# Shaping a minibinder to a sigma subunit

A leucine near the target's C terminus stood out in this site, touched by every helix of the starting design. The target was RNA polymerase subunit sigma from Saccharibacillus, possibly just one domain of it, and the binder was a 69-residue minibinder. All structures and binding outcomes here came from computation, and none was measured in an experiment.

Target sequence: MSKPNGEELQQAIERMRGGETEAYGEIIRHFQKSIYLYAMYLLRNRQEAEDAAQDIFIKAFRKFDQYRGGGSFSSWLYKIAYHHCMDLLRKRKRIDKVLSRYILQKKQELPAPSTYEDEIYDMLDKLNAEERQILLLRALEEYSYEEIGDILDMNPVSARQKYARIRQKLLKKKGENHNADTVKLG

Starting binder sequence: LEIFIRIVRAALRIKDPDGRRRAEEFAREATGLIDRYEGTSDGAEVDDLEEQMIALLFRFARAQHDNAN

The predicted pose of the binder on its target:
Amino acid sequence: MSKPNGEELQQAIERMRGGETEAYGEIIRHFQKSIYLYAMYLLRNRQEAEDAAQDIFIKAFRKFDQYRGGGSFSSWLYKIAYHHCMDLLRKRKRIDKVLSRYILQKKQELPAPSTYEDEIYDMLDKLNAEERQILLLRALEEYSYEEIGDILDMNPVSARQKYARIRQKLLKKKGENHNADTVKLG
Amino acid sequence: LEIFIRIVRAALRIKDPDGRRRAEEFAREATGLIDRYEGTSDGAEVDDLEEQMIALLFRFARAQHDNAN
């Protein structure tokens, strides 16, 4: 118990609110790995995730006066992260669409044996962008549904219901792998 | 569930001693959750176990990330 993370974070936030901007380095150190991992799972590109994390912290620093303290700082920071990553995903999706016209057969080459990271990415491929955000905020970042609702601008009850569907989509028991929803959706 | 099992199996291929130890702990906890998950039809227990399985997965992934530098 040499280092209670919540107390150090709160002290750094309070120092920032008092105008001690050098405390921001402690906020970065607290969130750097989690923001990077969040961006990495969404962007799937190390360089883009590193750049995104840097840009997110720069944006949060510049907007720090807009953090009123009414909600948690982490939720406020992840709102910035969410919007930044969604903008990057939109840009990438358009670029990938254009490039896929010119890159034929590249995906048909045999892949190396999967790492656990590759398998996580395959899992995330079953989800759309909103579902990935709900999953990562709930499971990776461990936010409450109320916090997720604040970050994603969504009703907490809806976030809970969507996450339940996400879990079912990812963890279907054996014998439930047929597309029963497709048959029942008339 | 197949996806979750594939992730567990891939984690056990880690050769780094520290990463392997975390992967073995992850696999031990995961198999316990899988057994409970397959053995229940109670809706509330299903929901709780699903959340525990996904939370365990990402706790493992975060631990690996934090220690990989």

That leucine was the target's Leu171. Nearby, the binder's third helix crossed the target's Arg167, set Phe58 among hydrophobic side chains and ended at the target's Lys33. Each round applied mutations to the running best binder.

## The third helix and its neighbours

Round 1 introduced E50Q/H65F/D66Y. Binder Glu50 had formed a salt bridge with target Arg167, while binder His65 and Asp66 had hydrogen-bonded to target Lys33. Computed binding went up, and this design became the running best. Gln50 gave up the bridge but lay against the target's Arg167, Gln168 and Leu171. Phe65 rested on target Tyr36 and Leu37, and Tyr66 met Lys33 and bonded to the backbone of target Ser34. Aromatic rings may have suited this partly greasy patch, though no mutation could be credited alone.

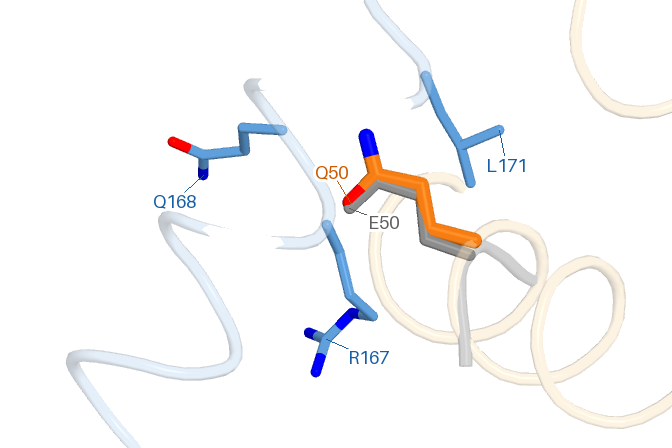
E50Q beside the target's Arg167, Gln168 and Leu171, with the old side chain gray, the new one orange and target residues blue. Throughout, dashed lines are the polar contacts of just the one model drawn; the text counts only contacts that most of the models share.

Round 2 tried A10I/D47E/F65V. On the target, Ala10 had touched Thr115 and Tyr116, Asp47 had paired with Arg167, and Phe65 had covered Tyr36 and Leu37. Computed binding held level, and the running best stayed. Ile10 traded Tyr116 for target Glu119, while Glu47 and Val65 kept their partners, which probably explained the tolerance.

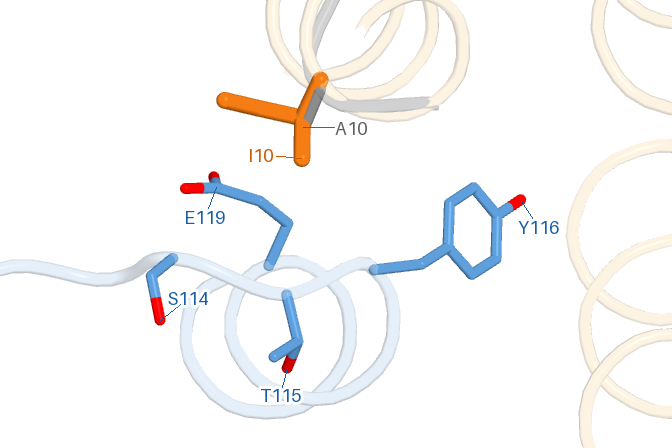
A10I with the target's Thr115, Tyr116 and Glu119.

## The first helix and the loop beyond it

In round 3, I3Q replaced an isoleucine lying against the target's Asp122, Met123 and Lys126. With computed binding essentially unchanged, it was not kept. Gln3 preserved those contacts and hydrogen-bonded to target Glu119. Such bonds may only have repaid the cost of taking polar groups out of water.

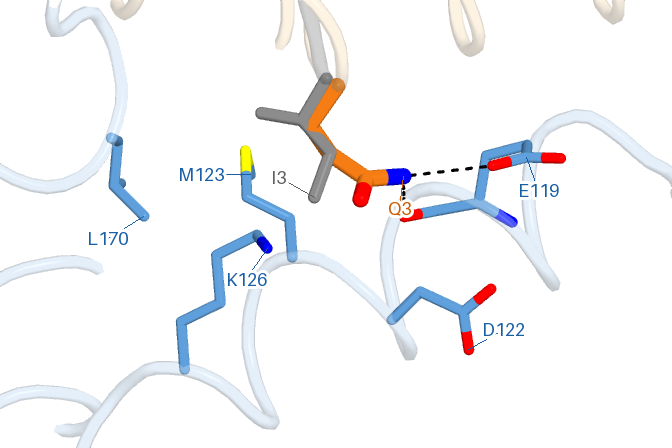
I3Q among the target's Glu119, Asp122, Met123 and Lys126.

Round 4 made K15E, reversing the charge of a loop residue with no lasting target contact. Computed binding stayed put, as did the running best. The glutamate found no partner either.

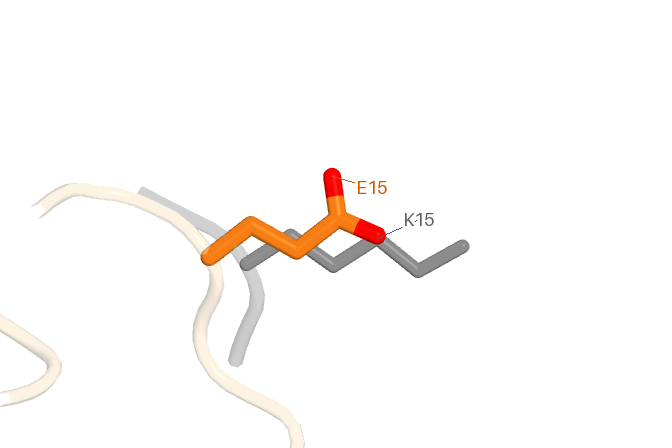
K15E, with no target residue near enough to be drawn.

## Around the target's Leu171

Round 5 combined R6Y/Y37W/E51I. Arg6 and Glu51 had formed salt bridges with the target's Glu119 and Arg138, and Tyr37 had both touched and hydrogen-bonded to its Leu171 and Lys173. Computed binding went down sharply, and the set was discarded. The binder shifted: Tyr6 had no stable partner, Trp37 met target Lys174, Ile51 met target Arg167, and binder Leu1 lost backbone bonds. Removing several polar anchors together probably unseated it.

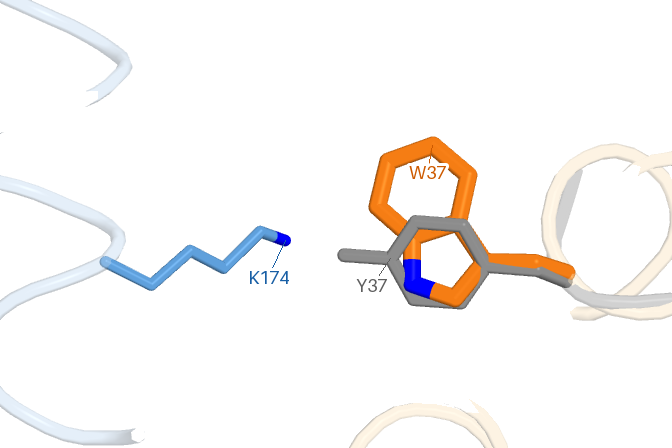
Y37W near the target's Lys174, with the old binder laid onto the new pose.

Round 6 brought E38Y/Q50E/I54S. Glu38 had only grazed target Lys173, while Gln50 and Ile54 had both leaned on target Arg167 and Leu171. Down went computed binding, and the running best stood. Tyr38 settled against Lys173, Glu50 restored its salt bridge, and Ser54 hydrogen-bonded to target Tyr163. Losing the isoleucine's hydrophobic bulk was a plausible cause, although the glutamate and tyrosine could also have contributed.

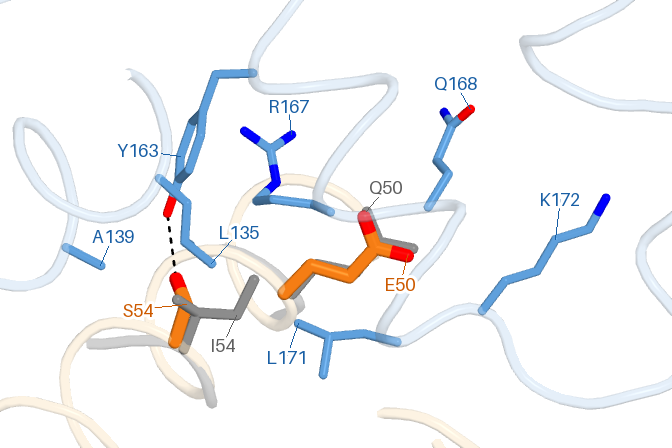
Q50E and I54S with the target's Tyr163, Arg167, Gln168 and Leu171.

## Near the target's Tyr116

Round 7 tested A61L, where the alanine had scarcely reached the target's Tyr41, Tyr116 and Ile120. Computed binding showed no real change, so the alanine remained. Leu61 made firmer contact with each, but binder Phe58 lost Tyr41, suggesting that one contact had been exchanged for another.

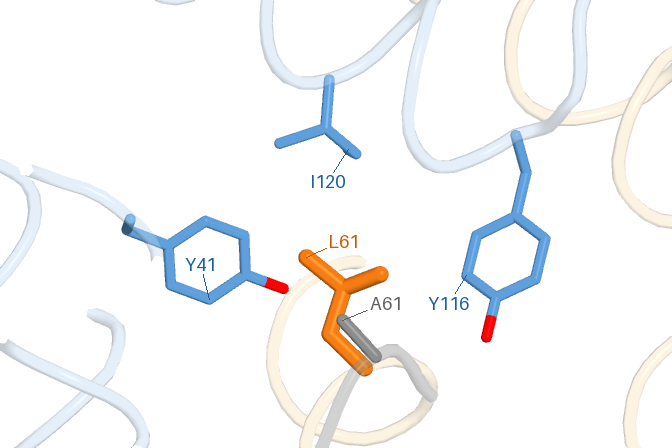
A61L among the target's Tyr41, Tyr116 and Ile120.

Round 8 made L1V/A10S/L57M. Leu1 had bonded backbone to backbone with target Leu170 and Lys172, Ala10 had touched target Thr115 and Tyr116, and Leu57 had rested on target Ile120 and Met123. The result was a tie in computed binding, and nothing was carried forward. Val1 still made backbone bonds, Ser10 added one to Tyr116's backbone, and Met57 kept only Met123. Small gains and losses may have cancelled.

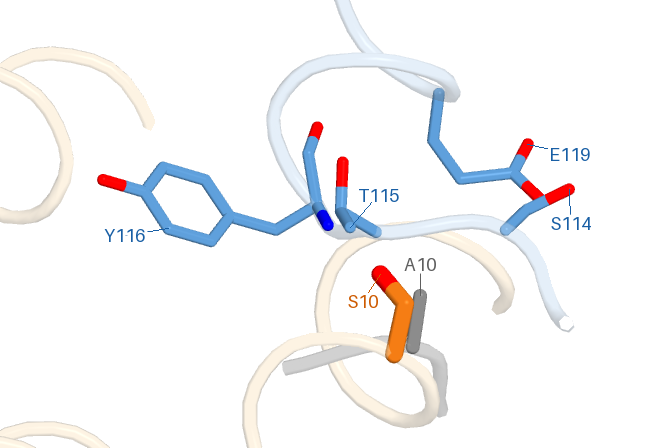
A10S beside the target's Thr115 and Tyr116.

Round 9 applied D18E/E25R/A68R to residues that had all lacked a persistent target contact. Computed binding was much the same, leaving the running best in place. Only Arg68 found a partner, forming a salt bridge with target Glu117. Pairs at an interface's edge often add little because water competes for both charges.

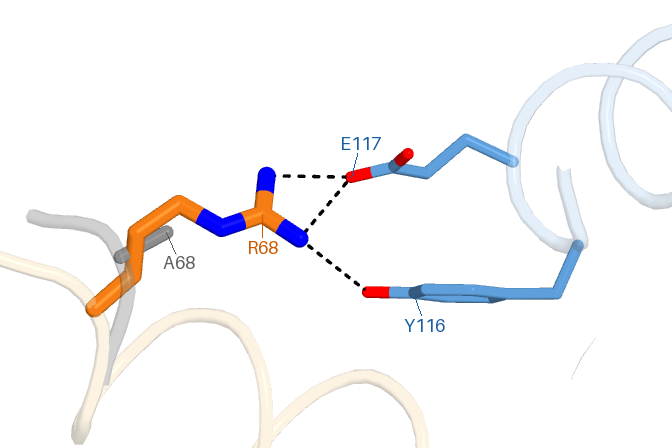
A68R with the target's Tyr116 and Glu117.

## The target's C-terminal loop

In round 10, E38R replaced the glutamate that had brushed target Lys173. Computed binding went up, and the mutation joined the running best. Arg38 also barely reached that lysine, so the contacts did not explain the gain. Simple charge attraction could not either, since both side chains were positive.

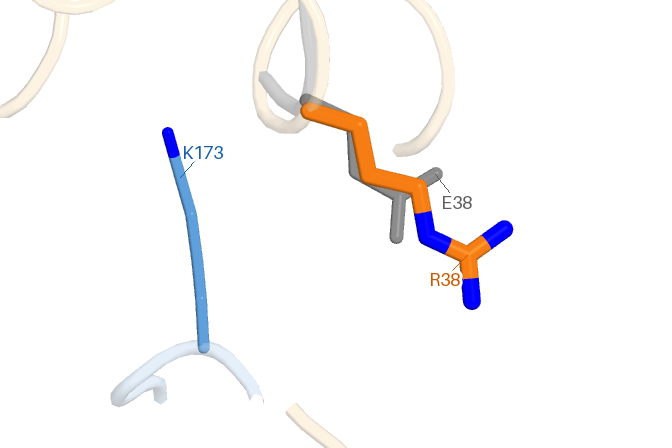
E38R near the target's Lys173.

Round 11 took L1V alone, at a residue whose backbone had bonded to the target's Leu170, Leu171 and Lys172. Computed binding hardly moved, and the leucine was retained. Val1 kept only the Lys172 bond, so the full set appeared dispensable.

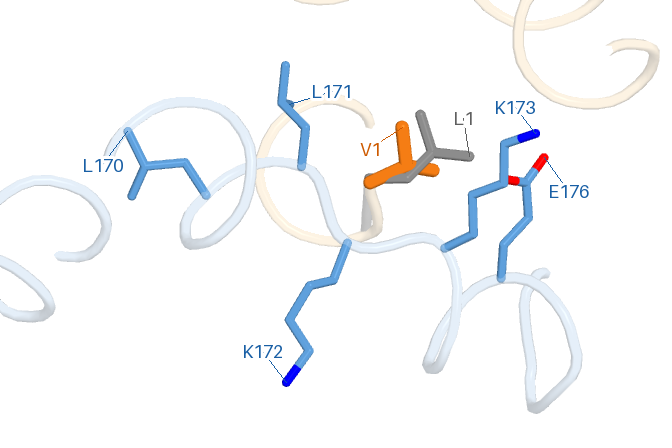
L1V alongside the target's Leu170, Leu171 and Lys172.

## The hydrophobic pocket and its rim

Round 12 joined L1I/Y37N/F58L. Leu1 and Tyr37 had held the target's Leu170 to Lys173 stretch, and Phe58 had filled a pocket formed by its Tyr41, Met123, Leu135, Leu136, Ala139 and Leu140. Computed binding went down steeply, and none was adopted. Ile1 kept most backbone bonds, but Asn37 lost Leu171, and Leu58 no longer reached Tyr41, Met123 or Leu136. Since position 1 had tolerated valine, the missing rings were the likelier causes, though their effects could not be separated.

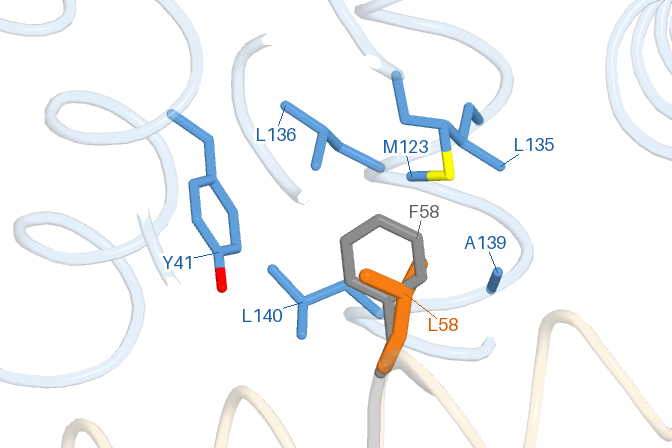
F58L among the target's Tyr41, Met123, Leu135, Leu136, Ala139 and Leu140.

Round 13 tried R62E. The arginine had touched the target's Met1 and Leu140, bonded to Leu140's backbone and formed a salt bridge with its Glu142. This time computed binding went down, so the arginine stayed. Glu62 touched only target Leu37. Beyond the lost contacts, placing an acid near Glu142 probably introduced repulsion.

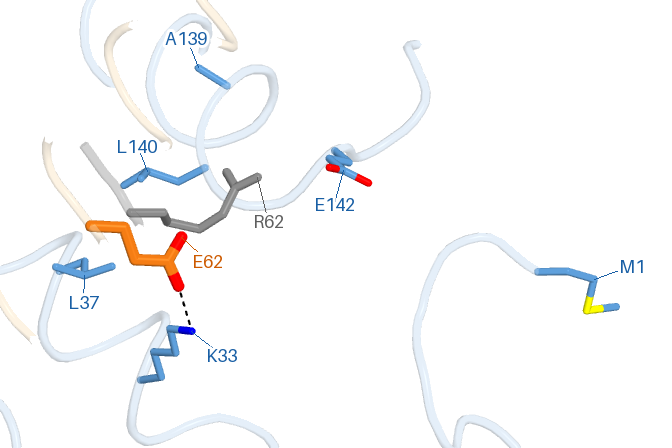
R62E with the target's Met1, Leu37, Leu140 and Glu142.

Round 14 introduced R38Y/L57Q/A63R. Arg38 had skimmed target Lys173, Leu57 had lain on target Ile120 and Met123, and Ala63 had no regular partner. Computed binding went down and the set was dropped. Tyr38 met Lys173 and Arg63 remained free, while Gln57 kept the leucine's neighbours and bonded through its backbone to target Tyr116. An amide in that greasy setting may have been costly, as may giving up the arginine gained in round 10.

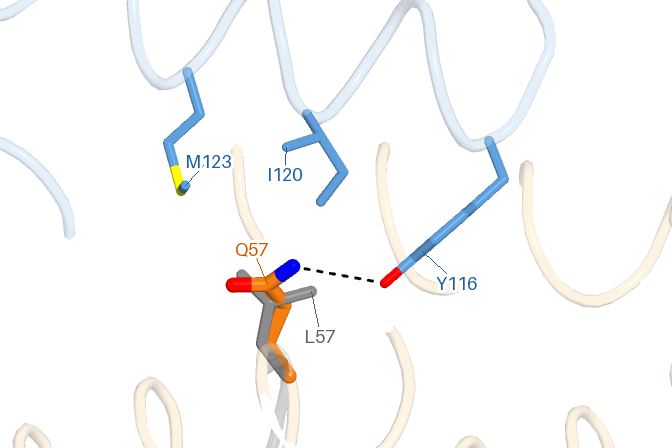
L57Q beside the target's Tyr116, Ile120 and Met123.

Round 15 combined I7L/I54L/R62A. On the target, Ile7 had touched Glu119 and Ile120, Ile54 had touched Arg167 and Leu171, and Arg62 had engaged Met1, Leu140 and Glu142. No clear change in computed binding followed, and the running best was kept. Both leucines preserved their contacts, with Leu7 adding target Tyr116 and Leu54 adding target Tyr163. Ala62 made almost none. Either the leucines compensated, or the acid in round 13 had mattered more than the arginine's loss.

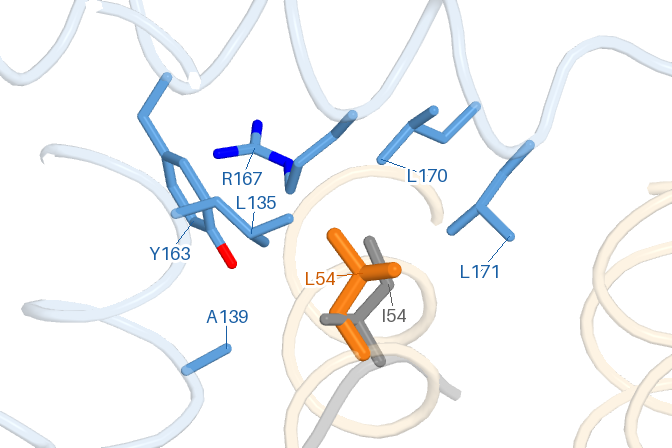
I54L among the target's Tyr163, Arg167 and Leu171.

## The target's Tyr116 to Glu119 stretch

Round 16 made R6W, at the arginine paired with target Glu119. Computed binding was about even, and the mutation was left behind. Trp6 hardly reached Glu119, suggesting that this bridge was expendable and that round 5's fall owed more to positions 37 and 51.

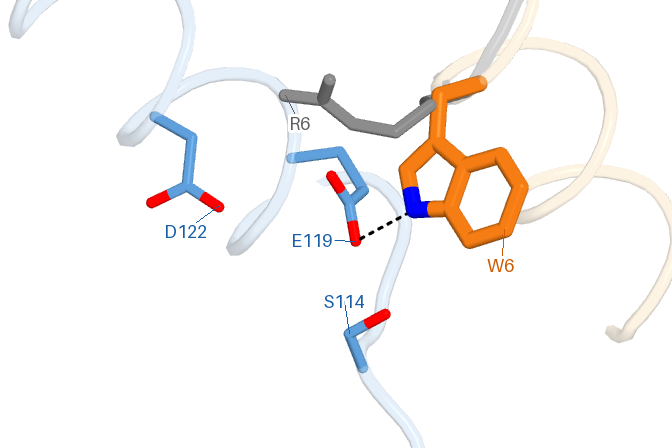
R6W near the target's Ser114, Glu119 and Asp122.

Round 17 tested Q64M, where the glutamine had rested on target Tyr116. Computed binding again held steady, so the running best did not change. Met64 lay on the same ring, which apparently accepted either flexible side chain.

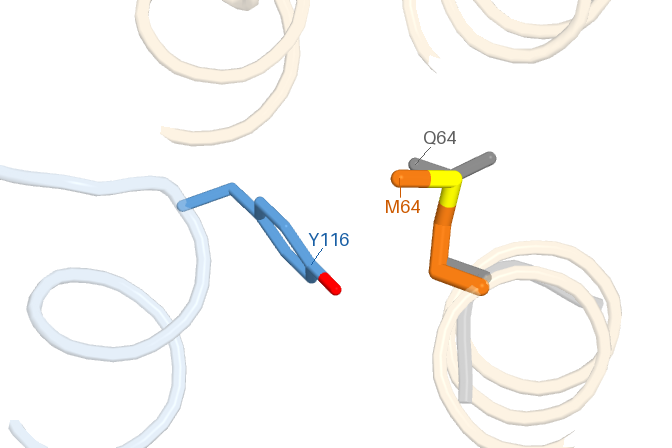
Q64M against the target's Tyr116.

## What the target wants

The best design was that of round 10, carrying E38R/E50Q/H65F/D66Y. Its computed binding was far above the start's, and its interface was predicted with confidence.

Final binder sequence: LEIFIRIVRAALRIKDPDGRRRAEEFAREATGLIDRYRGTSDGAEVDDLQEQMIALLFRFARAQFYNAN

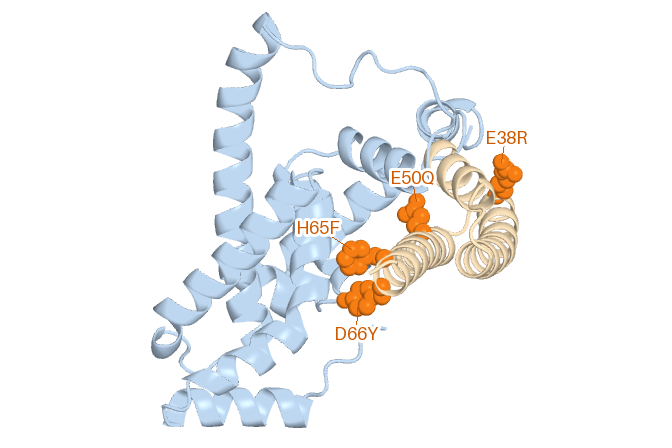
The final complex, with the target pale blue, the binder pale orange and the side chains that differ from the start as orange spheres.

The predictions favored a hydrophobic centre: binder Phe58 in the pocket around target Leu135 and Leu140, isoleucine or leucine at position 54 against target Leu171, and leucine or methionine at 57 against target Met123. They also favored keeping binder Tyr37 at target Leu171 and Lys173, since both steep falls included its replacement, and binder acids at 47 and 51 facing target Arg167 and Arg138. These preferences rested on combined mutations or retained contacts.

Arginine at binder position 38 was the only gain isolated to one mutation, and it remained unexplained. Gln50, Phe65 and Tyr66 were favored as a group, though valine at 65 was tolerated in combination. Binder positions 1, 3, 6, 10, 15, 61 and 64 accepted changes without predicted benefit. The predictions argued against an acid at 62 near target Glu142 and, less certainly, against polar side chains at 54 and 57 or smaller ones at 37 and 58.